# Reviewing a minibinder for a Nitrososphaerota oxidase-domain protein

A lone aspartate sat among arginines, lysines and uncharged residues at the site examined here, a stretch of helices and loops on the pyridoxamine 5'-phosphate oxidase N-terminal domain-containing protein from Nitrososphaerota.

Target sequence: MISSKVKQMIQRQQIIIVGSADKSGLSNVSPRTSFYIDQDGSIYWLELFKHKTFRNFQKNSWCSVAIFDKKKLSGYQLKGKIKIISDKKTKQEIAIKIIDKLTRLHRQRILKYTNNKIPNVIKFTTKVVYSLNPNELADSPLELDANNESMKAANMQW

Starting binder: GSIPYPVTAKLNGKTRRLVFELFRDEDGDVVAIDLNDDDDDDDDEYRAVLDAVIERGRDLLDEQQ

The two are predicted to dock like this:
Amino acid sequence: MISSKVKQMIQRQQIIIVGSADKSGLSNVSPRTSFYIDQDGSIYWLELFKHKTFRNFQKNSWCSVAIFDKKKLSGYQLKGKIKIISDKKTKQEIAIKIIDKLTRLHRQRILKYTNNKIPNVIKFTTKVVYSLNPNELADSPLELDANNESMKAANMQW
Amino acid sequence: GSIPYPVTAKLNGKTRRLVFELFRDEDGDVVAIDLNDDDDDDDDEYRAVLDAVIERGRDLLDEQQ
């Protein structure tokens, strides 16, 4: 579970950068703006196209999520696992929840891209959080909780 | 509050059964999301069905009260 400070930053920035890799380690990064953060800290987003990120997820469930405030030169990198939601009813419920919370213009674009169909839905579960503040130790994780469902106070301080 | 709305329509010479999820957005406008996985709906006939679903949805969502 991610700290409230991390959740608030994600919500303020309104964009997350999603990192994926194929089985050889060749990476891909792409932005996502259609997402929802659940009470348990899971992050759900829409995959509108079956491009490189989605194809990577089909064979490699590791994912990085980055949030960065350019003005403050600060942010977080979350590392964790994804699931492609396969249950049709669950996918529909989550996708509609995400779409309902978008602004009208953003929602119209999403529905145009998907021809008003339900897109794929990704669930991301955080395992480790790193600070992206250059004034901090770059290689030290903020969270080392063995359970991965808890975050250390250091994550909340960043 | 969303509701499912089934529609039977003739698209490109075929009788199709579609199901839409209907809800009102924050401005009160009706939104319809097609729950079918079929990828061959993208023409003027489909757009007409979608528009009709949205128009009918105003009354249906009001009746939900």

All structures and outcomes were computed, and none was measured. Mutations were made in the 65-residue binder, so any higher-numbered residue belongs to the target.

## Round 1: Asn36 to Trp, Tyr46 to Asn

The starting binder had no reliable placement, leaving the contacts of loop residue Asn36 and helix residue Tyr46 unknown. The predicted change in binding was a decrease. The variant could not be placed either, so no contact explained the loss.

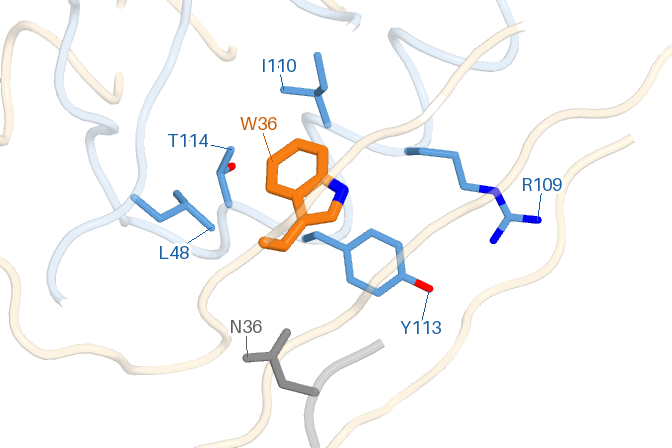
Asn36 to Trp, with the old binder overlaid on the new pose: old side chain gray, new orange, and target Leu48, Arg109, Ile110, Tyr113 and Thr114 blue. Only one of the repeated predictions is pictured each time, with dashes for its possible hydrogen bonds; only those that persist from model to model count as bonds in the text.

## Round 2: Glu26 to Arg, Asp34 to Asn

Glu26 lay in a loop and Asp34 on strand 3, neither with known partners. The variant was predicted to engage the target more strongly than the start, and became the current lead. Arg26 packed against and hydrogen-bonded with Asp100 and Lys101, while Asn34 paired backbones with Asn116 and touched Lys117. Removing an acid near Asp100 may have helped, though neither mutation was tested alone.

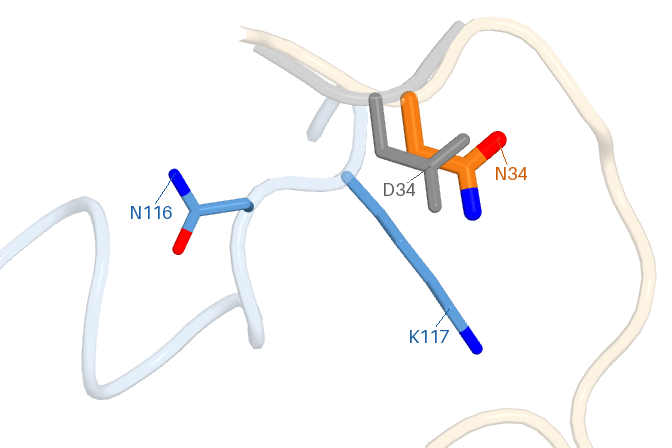
Asp34 to Asn, with target Asn116 and Lys117.

## Round 3: Asp29 to Met, Leu35 to Val, Asp41 to Lys

Asp29 on strand 3 formed a salt bridge with Arg104. In the following loop, Leu35 rested on Gln92 and Ile118, and Asp41 bonded to Asn115 and Lys117. Per the model, these mutations probably impaired recognition. Both acids lost their salt bridges and Val35 missed Ile118, any of which could have mattered.

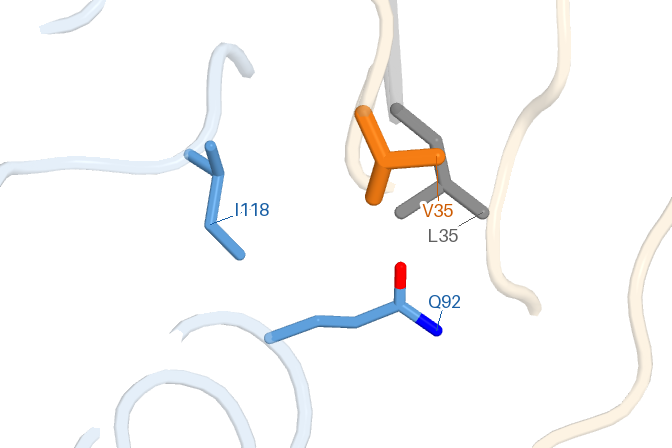
Leu35 to Val, with target Gln92 and Ile118.

## Round 4: Phe23 to Ile, Asp37 to Ala, Asp42 to Lys

Phe23 on strand 2 lay against Ile96 and Asp100, while loop residues Asp37 and Asp42 grazed Lys88 and Asn115, respectively. The set amounted to a large downgrade in predicted binding. No dependable pose remained, perhaps because isoleucine could not replace the broad aromatic ring.

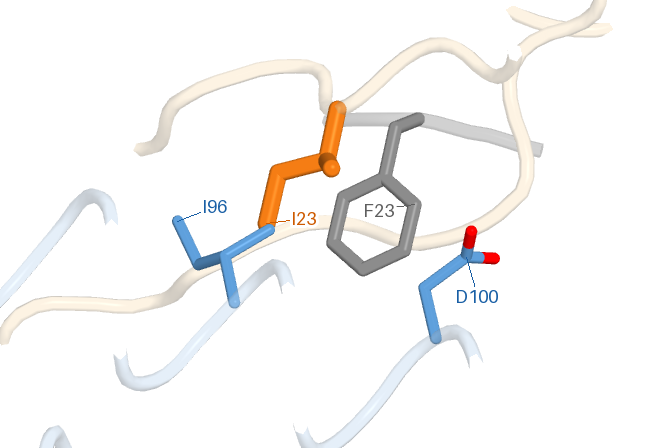
Phe23 to Ile, overlaid on the earlier pose, with target Ile96 and Asp100.

## Round 5: Asp29 to Asn

Asp29 paired with the positive charge of Arg104. Set against the current lead, the variant was a weaker predicted binder. Asn29, similar in size but neutral, only brushed Arg104, and binder Asp27 lost its bridge to Arg107, suggesting that the charge helped anchor this region.

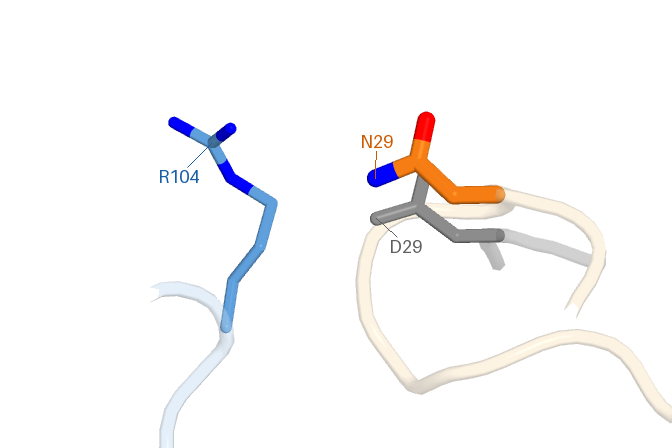
Asp29 to Asn, with target Arg104.

## Round 6: Phe23 to Asp, Arg24 to Leu, Arg47 to Ile

Phe23 covered Ile96 and Asp100, neighboring Arg24 skimmed Asp100, and helix residue Arg47 just reached Asn115. Computed binding decreased sharply. The binder could no longer be placed with confidence, possibly because Asp23 suited neither hydrophobic Ile96 nor acidic Asp100.

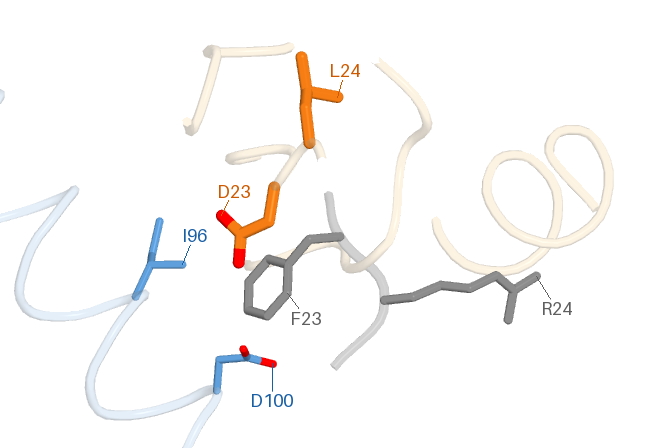
Phe23 to Asp and Arg24 to Leu, overlaid on the earlier pose, with target Ile96 and Asp100.

## Round 7: Asp25 to Glu, Asp27 to Ile

Asp25 on strand 2 and Asp27 in the adjoining loop both bridged to Arg107, and Asp27 also touched Arg104. The modelled variant engaged the target far less strongly than the current lead. Its pose was uncertain, but lengthening one acid and removing the other plausibly disrupted the charge pairing.

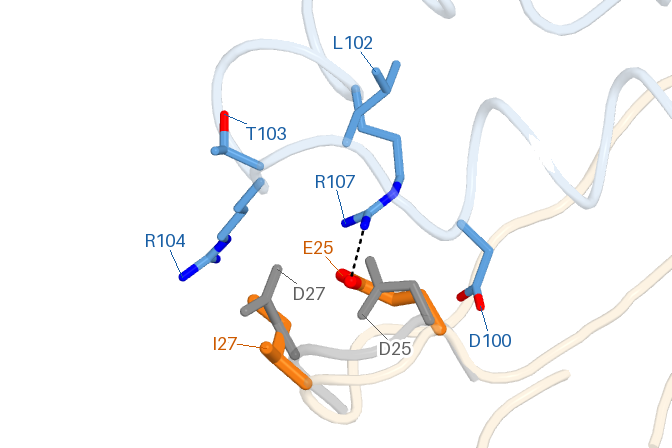
Asp25 to Glu and Asp27 to Ile, with target Asp100, Arg104 and Arg107.

## Round 8: Glu21 to Val

Glu21 on strand 2 leaned on Ile96. Per the model, this mutation probably enhanced recognition greatly, and it was carried forward. Val21 packed against both Gln92 and Ile96, and binder Asn34 gained a backbone bond with Ile118. A compact, nonpolar residue that favors strands likely suited Ile96 better than a charged one.

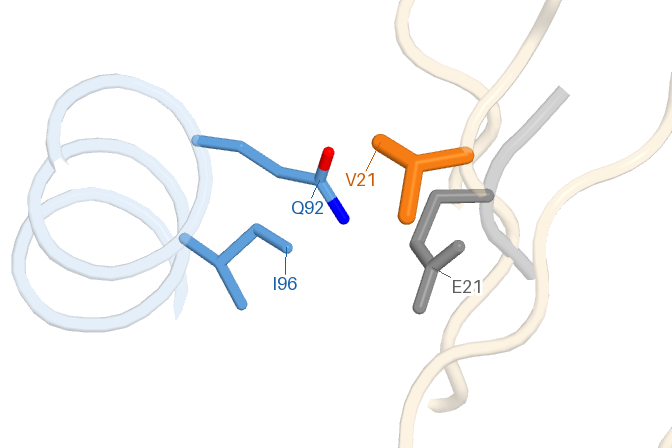
Glu21 to Val, with target Gln92 and Ile96.

## Round 9: Arg26 to Tyr, Asp27 to Gln

Arg26 contacted Asp100 and Lys101, while Asp27 held Arg104 and Arg107. The pair proved a large downgrade in expected binding. Tyr26 kept the same partners, but Gln27 traded both arginines for the backbone of Leu102, making the lost acid the likelier cause.

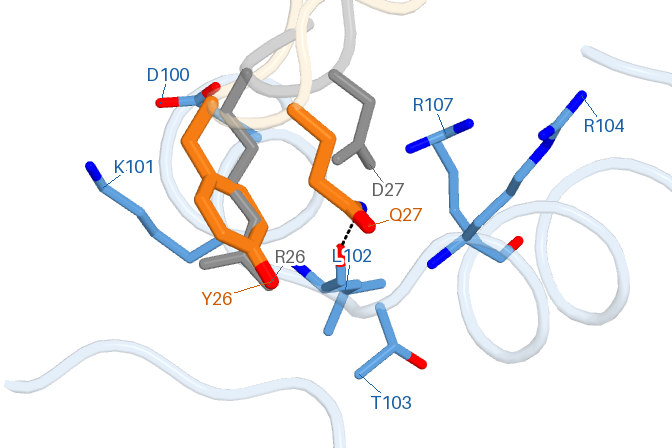
Arg26 to Tyr and Asp27 to Gln, with target Asp100, Lys101, Leu102, Arg104 and Arg107.

## Round 10: Ser2 to Met, Asp25 to Gln, Asp27 to Ala

Ser2, near the binder's tip, grazed Gln92 and Ile96, and both aspartates bridged to Arg107. Beside the current lead, this was a much weaker predicted binder. Met2 packed against Ile96, Gln25 hydrogen-bonded to Arg107, and Ala27 made no lasting contact. Binder Asp29 gained a bridge to Arg107, apparently too little to replace those lost.

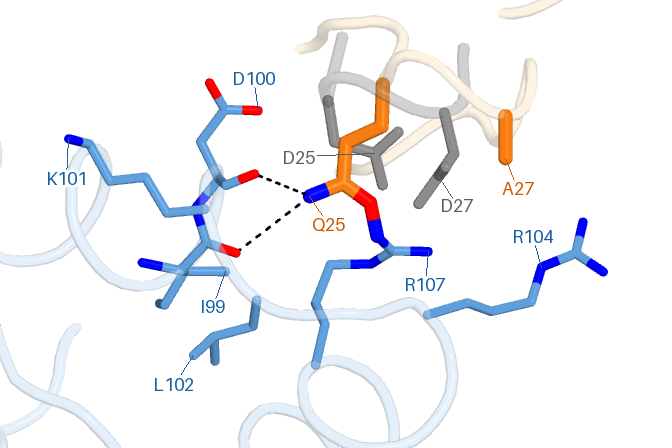
Asp25 to Gln and Asp27 to Ala, with target Ile99, Asp100, Arg104 and Arg107.

## Round 11: Val21 to His, Ala32 to Leu, Leu35 to Thr

Val21 and Leu35 together covered Gln92, Ile96 and Ile118, and the backbone of Ala32 on strand 3 bonded to Asn116. Predicted binding fell steeply. No trustworthy pose emerged, although polar replacements at two packing positions could have contributed.

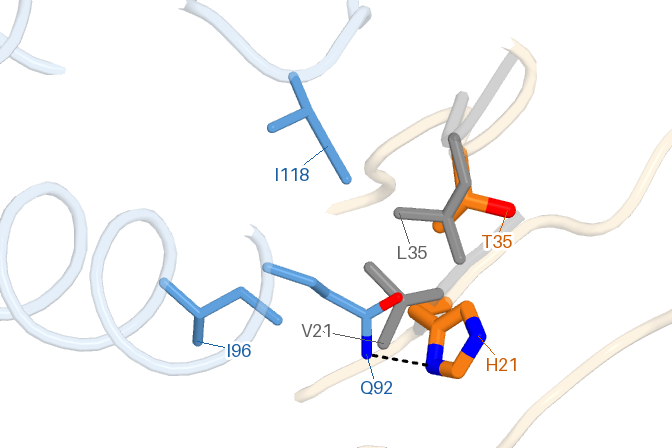
Val21 to His and Leu35 to Thr, with target Gln92, Ile96 and Ile118.

## Round 12: Phe23 to His, Leu35 to Ala

Phe23 sat on Ile96, and Leu35 on Gln92 and Ile118. The variant was expected to engage the target far more weakly than the current lead. His23 kept Ile96 and added a hydrogen bond to Asp100, but Ala35 scarcely reached its partners. Lost packing may have outweighed the new bond.

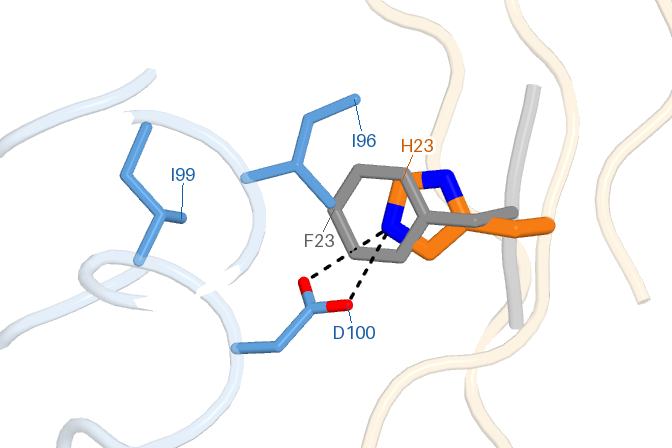
Phe23 to His, with target Ile96, Ile99 and Asp100.

## Round 13: Asp29 to Glu

Asp29 still bridged to Arg104. According to the model, the longer acid probably impaired recognition. The bridge survived, but backbone hydrogen bonds from binder Asp27 to Arg104 and from Asp41 to Asn115 disappeared. Together with round 5, this suggested that length mattered as well as charge.

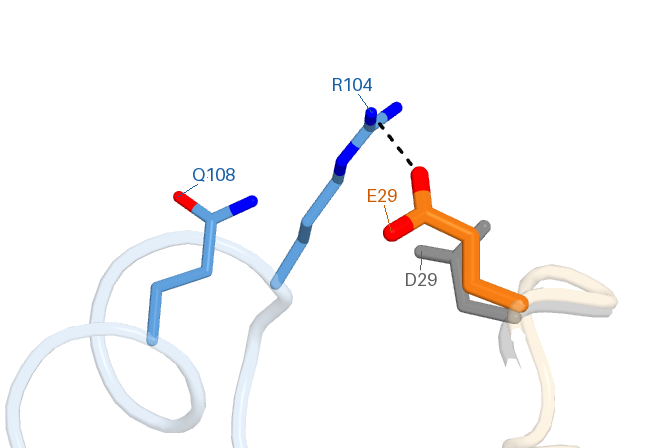
Asp29 to Glu, with target Arg104 and Gln108.

## Round 14: Ser2 to Asn, Leu35 to Arg

Ser2 lightly touched Gln92 and Ile96, while Leu35 spanned Gln92 and Ile118. These mutations were a major downgrade in modelled binding. Asn2 only brushed Ile96, and Arg35 retained only Ile118. A long, charged side chain probably fitted leucine's place poorly.

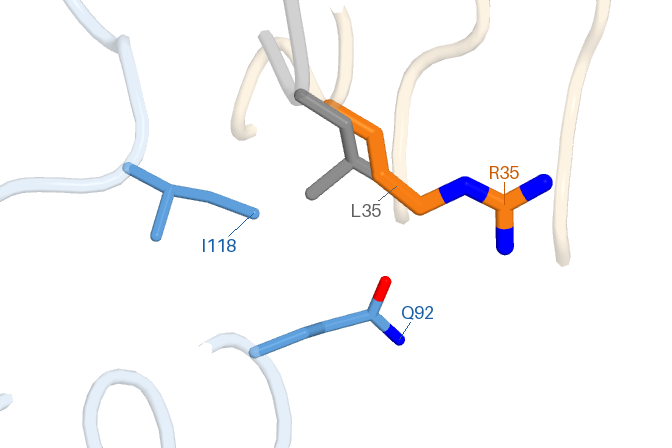
Leu35 to Arg, with target Gln92 and Ile118.

## Round 15: Arg24 to Phe, Arg26 to Lys, Leu35 to Phe

Arg24 skimmed Asp100, Arg26 met Asp100 and Lys101, and Leu35 met Gln92 and Ile118. Against the current lead, the variant was a far weaker computed binder. Phe24 found no stable partner, Lys26 kept both of arginine's, and Phe35 added Ile96. Contacts with Arg104, Leu111 and Asn115 were lost elsewhere, so added bulk may have shifted the binder.

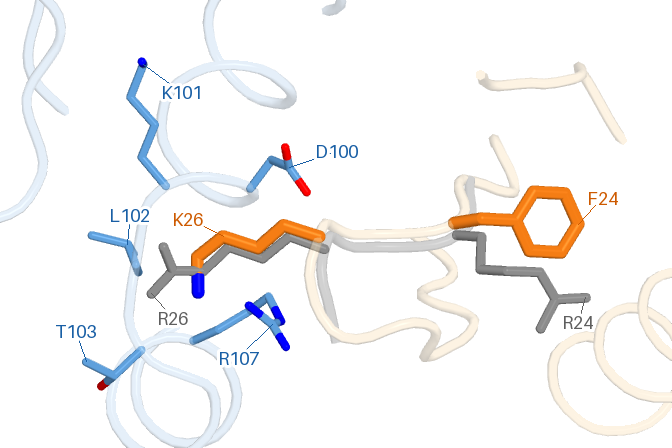
Arg24 to Phe and Arg26 to Lys, with target Asp100, Lys101 and Arg107.

## Round 16: Leu50 to Phe

Leu50, on the binder's helix, rested against Asn116. The predicted effect on binding was a large decrease. The binder lost its reliable placement, perhaps because there was no room for the larger ring.

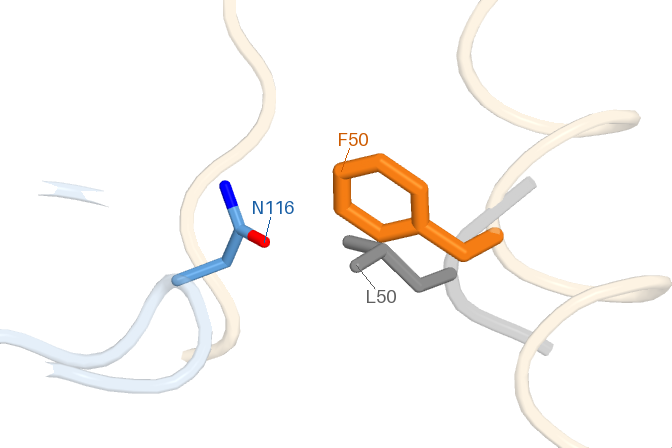
Leu50 to Phe, with target Asn116.

## Round 17: Ile33 to Leu, Asp41 to Tyr, Asp43 to Gln

Ile33 on strand 3 touched Ile118, the Asp41 backbone bonded to Asn115, and helix residue Asp43 had no consistent partner. The variant was predicted to engage the target more strongly than the current lead, and replaced it. Leu33 reached both Ile99 and Ile118, Gln43 hydrogen-bonded to Asn115, and Tyr41 made no lasting contact. Binder Phe23 also gained Ile99, so broader hydrophobic packing may have helped, though no mutation was isolated.

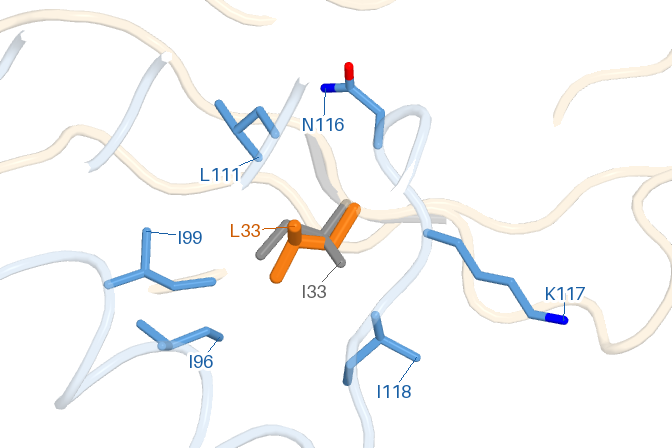
Ile33 to Leu, with target Ile96, Ile99, Leu111 and Ile118.

## What the target wants from a binder

The best design came from round 17 and was predicted to bind far better than the start. It carried Glu21 to Val, Glu26 to Arg, Ile33 to Leu, Asp34 to Asn, Asp41 to Tyr and Asp43 to Gln.

Final binder: GSIPYPVTAKLNGKTRRLVFVLFRDRDGDVVALNLNDDDDYDQDEYRAVLDAVIERGRDLLDEQQ

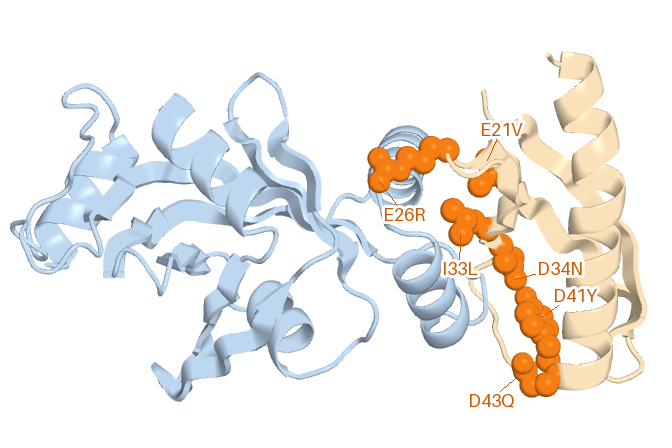
The final complex, with the target pale blue, the binder pale orange and side chains that differ from the start as orange spheres.

The predictions favored short acids at binder positions 25, 27 and 29, facing Arg104 and Arg107, with Arg26 beside Asp100. They also favored nonpolar packing by Val21, Phe23, Leu33 and Leu35 across Gln92, Ile96, Ile99 and Ile118. Along the target's loop, Asn34 paired backbones with Asn116 and Ile118, supported by Gln43, Tyr46 and Leu50 from the binder's helix.

Single mutations gave the clearest preferences: valine over glutamate at 21, aspartate over asparagine or glutamate at 29, and leucine over phenylalanine at 50. With less certainty, because those mutations came in groups, the predictions argued against removing the acids facing Arg107, replacing Phe23, or making Leu35 smaller, bulkier or polar.